# A nanobody against Spirochaetales bacterium glutaredoxin

Target glutaredoxin: MFEQVEFTAVPGTKTEHDIAILALSTCGFCKRGMEFLQAQHFAYRFIYLDLIPPELKQKVKEEFKAKFQSSLSYPALVLDRQKMTIGFIKRQWEELLGISTEEIPEVLPSDGTEVD

Starting nanobody, numbered sequentially along the chain: EVQLVESGGGQVETGGSLRLSCQASGSTSSIHNMAWFRQRPGKEREFVATIQPANDFTTYGSSVKGRFTISRDNAKSTVYLQMNSLKPEDTAVYYCYAISGNRESWGQGTQVTVSS

Predicted structure:
Amino acid sequence: MFEQVEFTAVPGTKTEHDIAILALSTCGFCKRGMEFLQAQHFAYRFIYLDLIPPELKQKVKEEFKAKFQSSLSYPALVLDRQKMTIGFIKRQWEELLGISTEEIPEVLPSDGTEVD
Amino acid sequence: EVQLVESGGGQVETGGSLRLSCQASGSTSSIHNMAWFRQRPGKEREFVATIQPANDFTTYGSSVKGRFTISRDNAKSTVYLQMNSLKPEDTAVYYCYAISGNRESWGQGTQVTVSS
Repeated sequence: MFEQVEFTAVPGTKTEHDIAILALSTCGFCKRGMEFLQAQHFAYRFIYLDLIPPELKQKVKEEFKAKFQSSLSYPALVLDRQKMTIGFIKRQWEELLGISTEEIPEVLPSDGTEVD
Repeated sequence: EVQLVESGGGQVETGGSLRLSCQASGSTSSIHNMAWFRQRPGKEREFVATIQPANDFTTYGSSVKGRFTISRDNAKSTVYLQMNSLKPEDTAVYYCYAISGNRESWGQGTQVTVSS
């Protein structure tokens, strides 16, 4: 999926998901979405479709529509090549990514010695 | 552009129910996300619920989960918020929101008042 284009990899400590961001370089929502991922320490990859040849951008748009039955708009978050969201709504991204933000956090074990 | 018009607000007693509607007009084929936000007296606007039309992915704010249900009718370009078990804390102006073509759109809001 999207194999004809080159993504930029952003490292992070949370690597359990393939997170692909389809973006535009001038898009404020795209910046906010990627800032959110970075703040949450997710590894992800992104591409600015306005900075690649138009014929490649068109192929990405066609592949996105064929897979998801939706026209591409920005930002698009593609999770594990299976799920997607369009636009940046923080709570929607939290739900998709499995982040719990409305519950009291459990105490995390340190070195595995005091899990209660 | 997309225009959003809310309806269905009003006054109801604690424990009651209301159903809000949001009808979209204009370039509605490019709507990728629709949501409800609310502004309680003296508070900032807060997330209530969202639905992504392409895959019916829904997300709820923690204070409304289990009581509110977002749904849509694509043929009418309409999103609904069914609000059950209403509490005085749900008193707010409810705003419809949409992401379309890299832009966000807001409705003018509808007042919901829950009396004790």

All structures and outcomes here were computed, and none was confirmed by experiment.

## CDR1 and CDR3 around the target's Ile89 and Ser73

The first design made the edit N33L in CDR1, where Asn33 had hydrogen-bonded to the target's Gln92 and Ile86 backbone and rested against Ile89. The variant was predicted to bind far worse than the starting nanobody. No reliable bound arrangement emerged, perhaps because leucine gave up both hydrogen bonds with nothing to compensate.

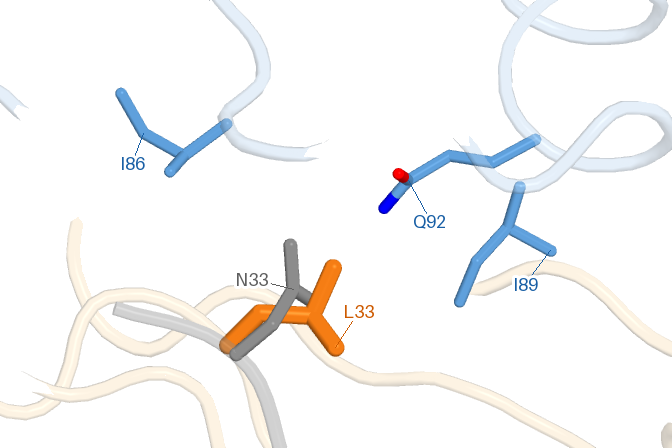
N33L beside target Ile86, Ile89 and Gln92, with the old side chain gray, the new one orange and target residues blue. In every panel, a dashed line is a polar contact in that particular model; the text follows the consensus of the predictions, so the two can differ.

The next design combined N33D, I99V and N102L. Besides the Asn33 contacts, these involved CDR3, where Ile99 had lain against target Gly87 and Ile89, and Asn102 had grazed Leu24, Phe29, Ser73 and Tyr74. Modeling suggested that the edits greatly loosened binding versus the running best. The binder could not be placed with confidence, and no single edit could be blamed.

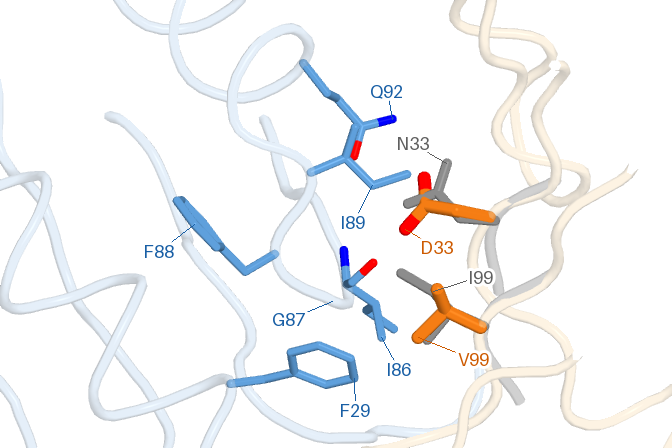
N33D and I99V overlaid on the earlier pose, near target Phe29, Ile86, Gly87, Ile89 and Gln92.

M34T changed a CDR1 methionine that had no consistent contact with the target. It seemed to enhance predicted affinity, and this design became the running best. Thr34 made no lasting contact either, so its contacts did not explain the gain; an indirect effect on loop shape was possible.

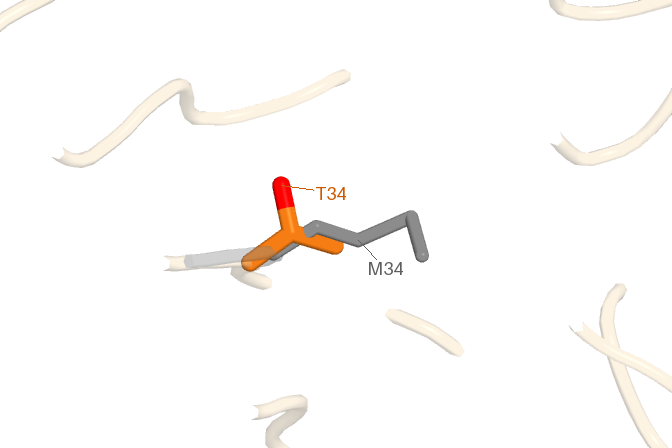
M34T, with no target residue close enough to draw.

Y97N replaced a CDR3 tyrosine that had leaned on target Ile89. With it, the binder's predicted hold loosened sharply. The model found no convincing complex, suggesting that a small amide could not supply the ring's packing or its support of the loop.

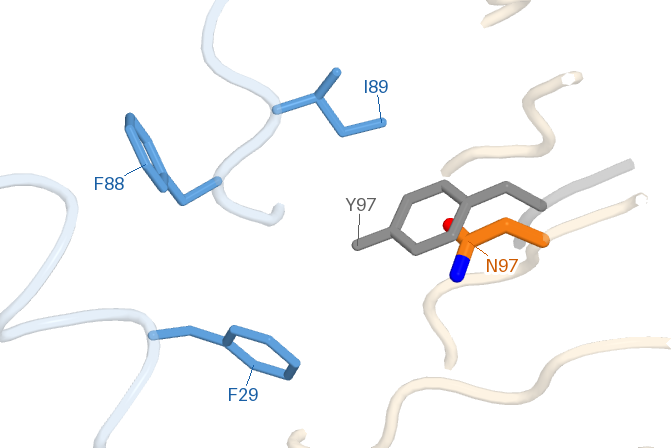
Y97N near target Phe29, Phe88 and Ile89.

N102H altered an asparagine that, in the running best, hydrogen-bonded to target Ser73 and the Tyr74 backbone and also packed against Tyr74. The variant's modeled grip was about as tight as before, and the edit was not kept. His102 only brushed Phe29, Ser73 and Tyr74, so those hydrogen bonds appeared dispensable in this background.

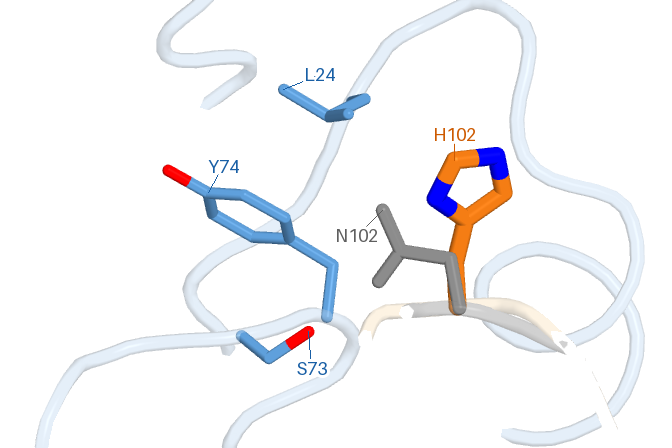
N102H near target Leu24, Ser73 and Tyr74.

N33V, I99H and E104H came together. Asn33 still engaged target Ile86, Ile89 and Gln92, Ile99 met Gly87 and Ile89, and Glu104 in CDR3 touched Phe29. The variant was predicted to bind better, and all three edits entered the running best.

Val33 only skimmed the asparagine's former partners, but His99 hydrogen-bonded to target Ser73 and touched Val115. His104 lay against Pro109, Thr113 and Val115 in the target's C-terminal tail, pairing backbone to backbone with Gly112 and Thr113. In the binder's framework, Phe37 and Arg45 gained contact with target Leu108, and Phe47 with Glu106. Meanwhile, binder Tyr97 left Ile89 and Asn102 lost its bond to Tyr74. Engaging the tail plausibly outweighed the losses, and removing a glutamate may have suited that acidic segment, though no edit was tested alone.

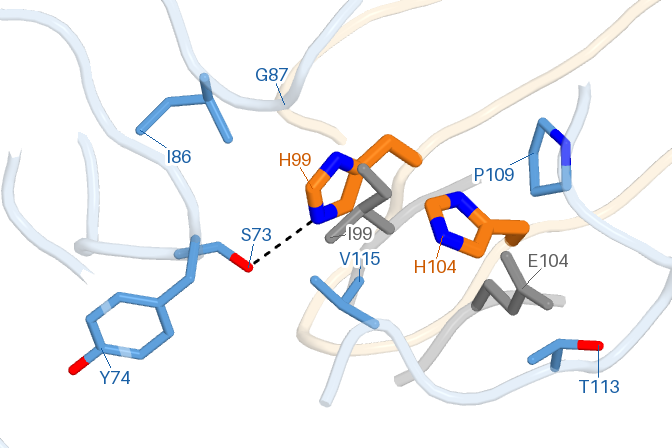
E104H and I99H among target Ser73, Ile86, Pro109, Thr113 and Val115.

## CDR2 at the target's helix, and CDR1 at Ser71

T50R changed a CDR2 threonine that had sat against target Ile89 and Gln92. Modeling suggested much looser binding than for the running best. No dependable pose remained, probably because the long, charged arginine did not fit the threonine's space.

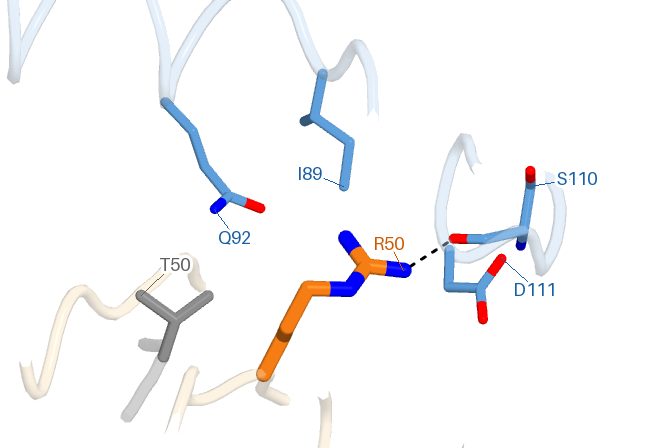
T50R near target Ile89, Gln92, Ser110 and Asp111.

T58I edited a CDR2 position with no regular partner on the target. It seemed to leave predicted affinity intact and was not carried forward. Ile58 also stayed out of contact, which likely explained the indifference.

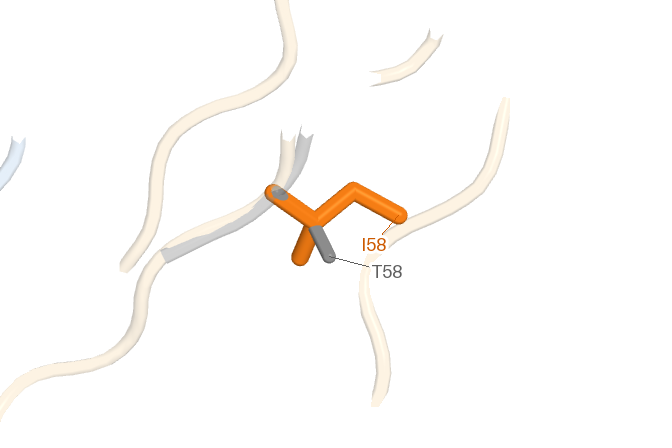
T58I, with no target residue within drawing distance.

H32N replaced a CDR1 histidine that had hydrogen-bonded to the target's Ser71 backbone and nestled against Ser71, Ser73 and Ile86. With this edit, the computed hold weakened greatly. The binder's placement became uncertain, and the shorter asparagine may have failed to span the surface that the ring had covered.

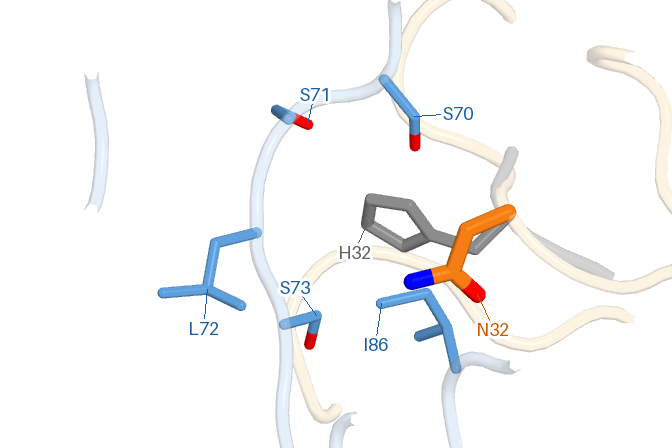
H32N overlaid on the earlier pose, beside target Ser71, Ser73 and Ile86.

T59I changed a CDR2 threonine resting on Gln92 and Glu95 of the target's helix. The predicted grip was far looser than before. No trustworthy complex was obtained, but a larger hydrophobic group might have crowded this polar surface.

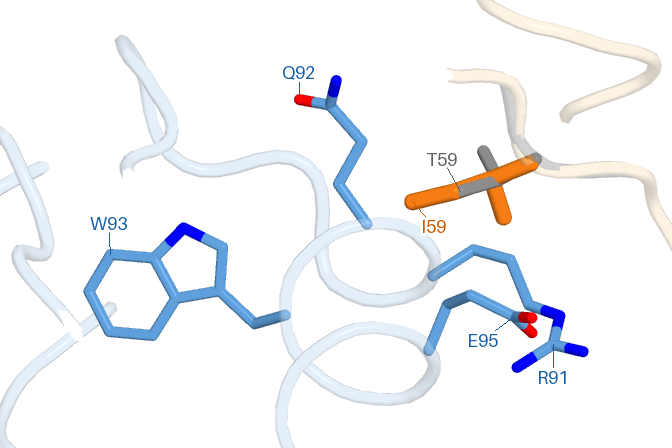
T59I overlaid on the earlier pose, near target Arg91, Gln92 and Glu95.

## CDR3 near Ser73, and CDR2 near Gln92

N102F replaced an asparagine that now hydrogen-bonded to target Ser73 and paired its backbone with that of Val115. The variant was expected to bind far worse. It had no well-defined pose, possibly because the bulky ring could not reproduce the amide's polar contact.

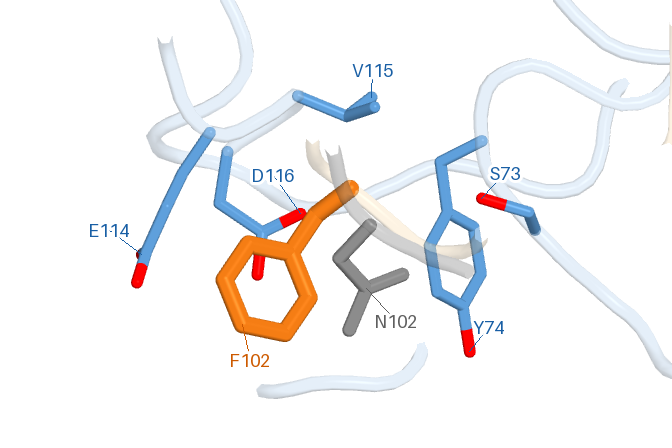
N102F overlaid on the earlier pose, near target Ser73, Tyr74, Val115 and Asp116.

Another design joined T50W, Y97H and G101F. Thr50 had touched target Ile89 and Gln92, Tyr97 now rested on Pro109, and the Gly101 backbone had bonded to Ser73. Modeling suggested that binding loosened greatly versus the running best. No credible complex formed; crowding by two large new rings was plausible, but the edits' effects could not be separated.

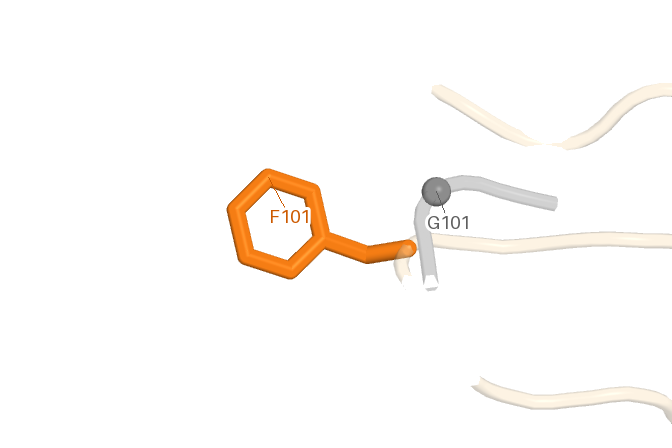
G101F overlaid on the earlier pose, with no target residue close enough to draw.

T59V returned to the threonine lying on target Gln92 and Glu95. Predicted affinity seemed roughly intact, and the running best kept Thr59. Val59 touched Arg91, Gln92 and Glu95. Since valine matches threonine's shape without its hydroxyl, isoleucine's extra size probably mattered more than its lack of polarity.

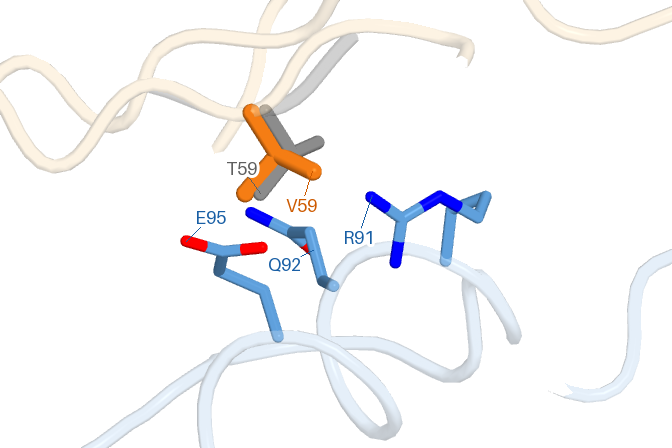
T59V beside target Arg91, Gln92 and Glu95.

P53T replaced a CDR2 proline that had no persistent target contact. With it, the modeled hold tightened, giving a new running best. Thr53 made no stable contact itself, but binder Gln52 gained packing and a hydrogen bond with target Gln92, which also bonded to the binder's Phe57 backbone. Bonds from His32 and Gln52 to the target backbone, at Ser71 and Met84 respectively, were lost. Releasing proline's constraint may have let CDR2 settle against the helix.

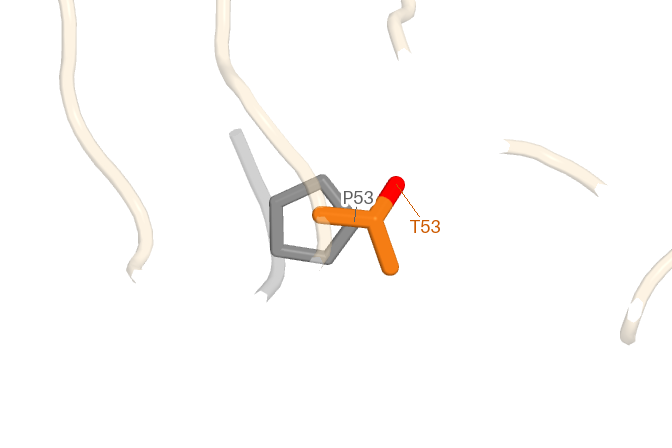
P53T, with no target residue near enough to show.

F57L, T59S and S105D were made together. Phe57 had covered target Thr85, Gln92, Glu95 and Leu96, besides its backbone bond. Thr59 now touched Arg91, Gln92 and Glu95, hydrogen-bonding to the latter two, while Ser105 had no regular contact. The variant's predicted grip was much looser than before. Leu57 reached only Gln92, Ser59 kept only Gln92 packing and the Glu95 bond, and binder Asn102 lost its bond to Ser73. Thinner coverage of the helix was a likely cause, though no edit was isolated.

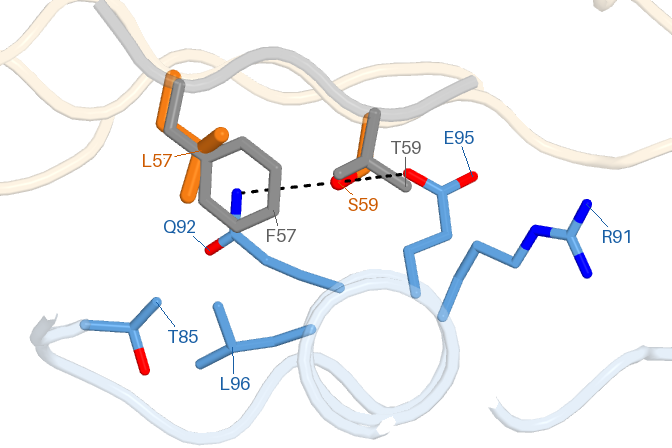
T59S and F57L facing target Thr85, Arg91, Gln92, Glu95 and Leu96.

## CDR3 between Ser73 and the target's tail

G101P changed the glycine whose backbone had hydrogen-bonded to target Ser73. This variant was predicted to bind far worse. It could not be positioned reliably, perhaps because proline lacks a backbone NH and cannot adopt many of glycine's conformations.

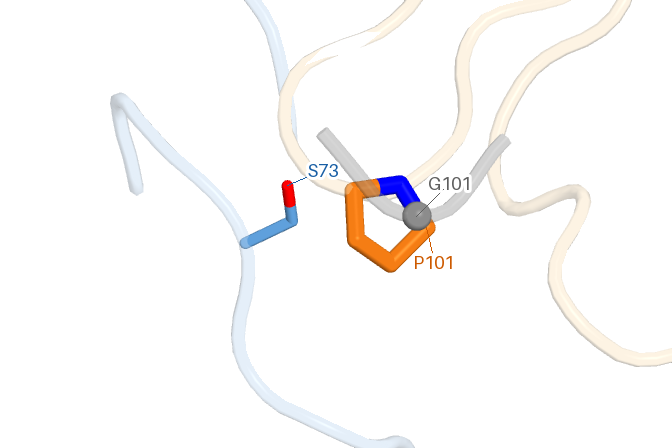
G101P overlaid on the earlier pose, beside target Ser73.

R103A shortened an arginine that had touched target Thr113. The modeled complex suggested essentially unchanged binding, and the edit was not retained. Ala103 still met Thr113, so the long, charged side chain apparently added little.

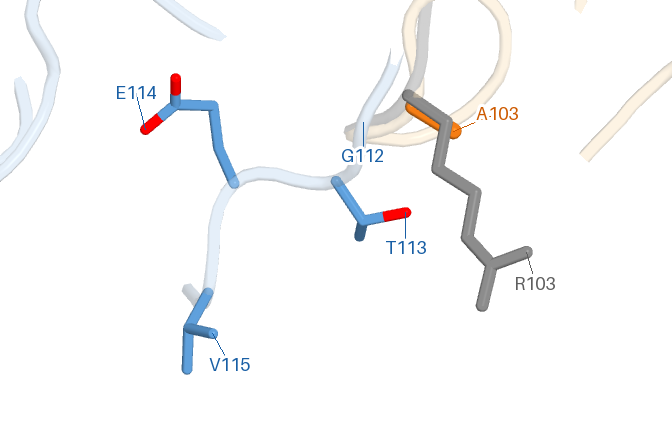
R103A alongside target Gly112, Thr113, Glu114 and Val115.

N102R replaced an asparagine that by then hydrogen-bonded to target Ser73 and Asp116 and packed against the latter. It seemed to diminish predicted affinity severely. No reliable pose appeared, despite the nearby acid. With histidine tolerated before the tail was engaged, but neither phenylalanine nor arginine afterward, the tail may have narrowed this site.

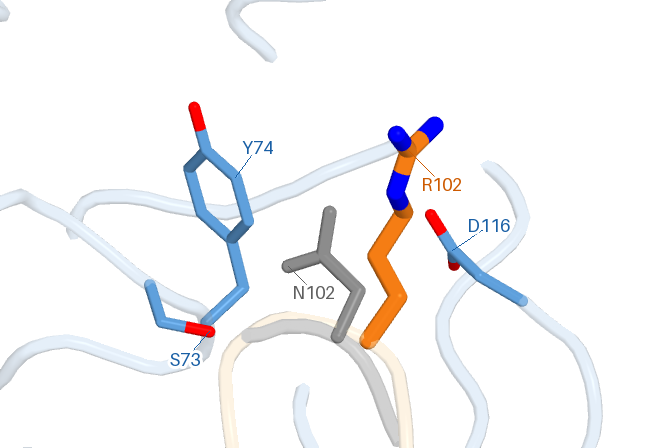
N102R overlaid on the earlier pose, near target Ser73, Tyr74 and Asp116.

H104Y exchanged a histidine that now lay against target Phe29 and Pro109. The computed hold was about unchanged, and His104 stayed. Tyr104 kept both contacts, added Thr113 and Val115, and paired its backbone with Gly112 and Thr113. Binder His99 and Asn102 also gained contact with Val115, the latter including a backbone hydrogen bond. The contacts did not explain why this brought no gain.

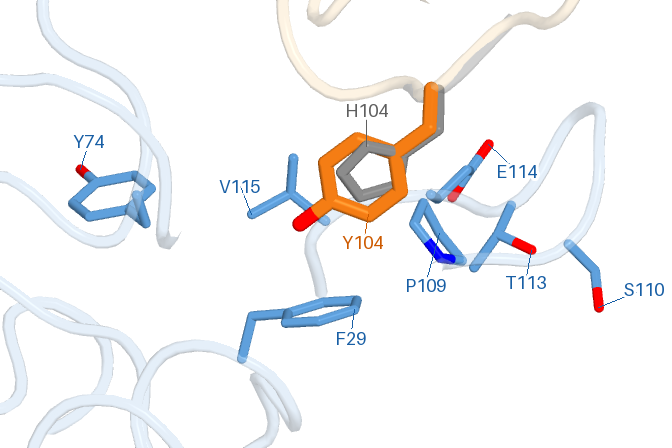
H104Y among target Phe29, Pro109, Thr113 and Val115.

## The whole interface

The best design overall carried N33V, M34T, P53T, I99H and E104H. It was predicted to bind far better than the start, with a confidently modeled interface.

Its sequence: EVQLVESGGGQVETGGSLRLSCQASGSTSSIHVTAWFRQRPGKEREFVATIQTANDFTTYGSSVKGRFTISRDNAKSTVYLQMNSLKPEDTAVYYCYAHSGNRHSWGQGTQVTVSS

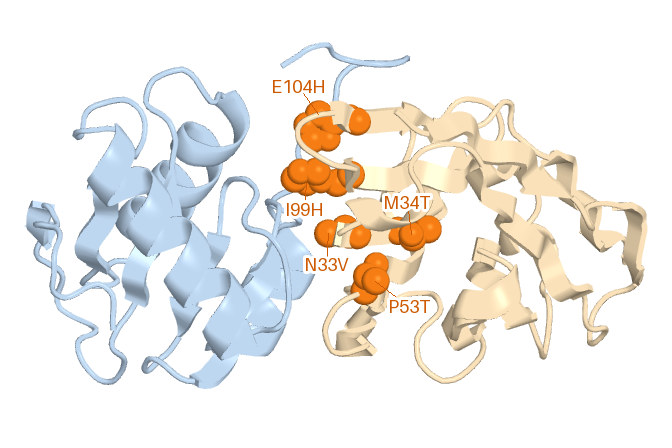
The final complex, with the target pale blue, the binder pale orange and side chains that differ from the start as orange spheres.

At the target's helix around Gln92, the predictions favored compact, threonine-sized side chains at binder positions 50 and 59, alongside a hydrogen-bonding Gln52 and probably a broad ring at 57. Around target Ser73, they favored His32, a flexible Gly101 and a small polar Asn102, with His99 supplying another hydrogen bond. The target's tail was met by rings at 97 and 104, where the latter could be histidine or tyrosine, and by framework Phe37, Arg45, Phe47 and Trp106.

Away from direct contact, the predictions favored threonine at 34 and 53, while positions 58 and 103 tolerated the edits tried. They disfavored leucine at 33, asparagine in place of the rings at 32 or 97, arginine at 50, isoleucine at 59, proline at 101 and, once the tail was engaged, bulky side chains at 102.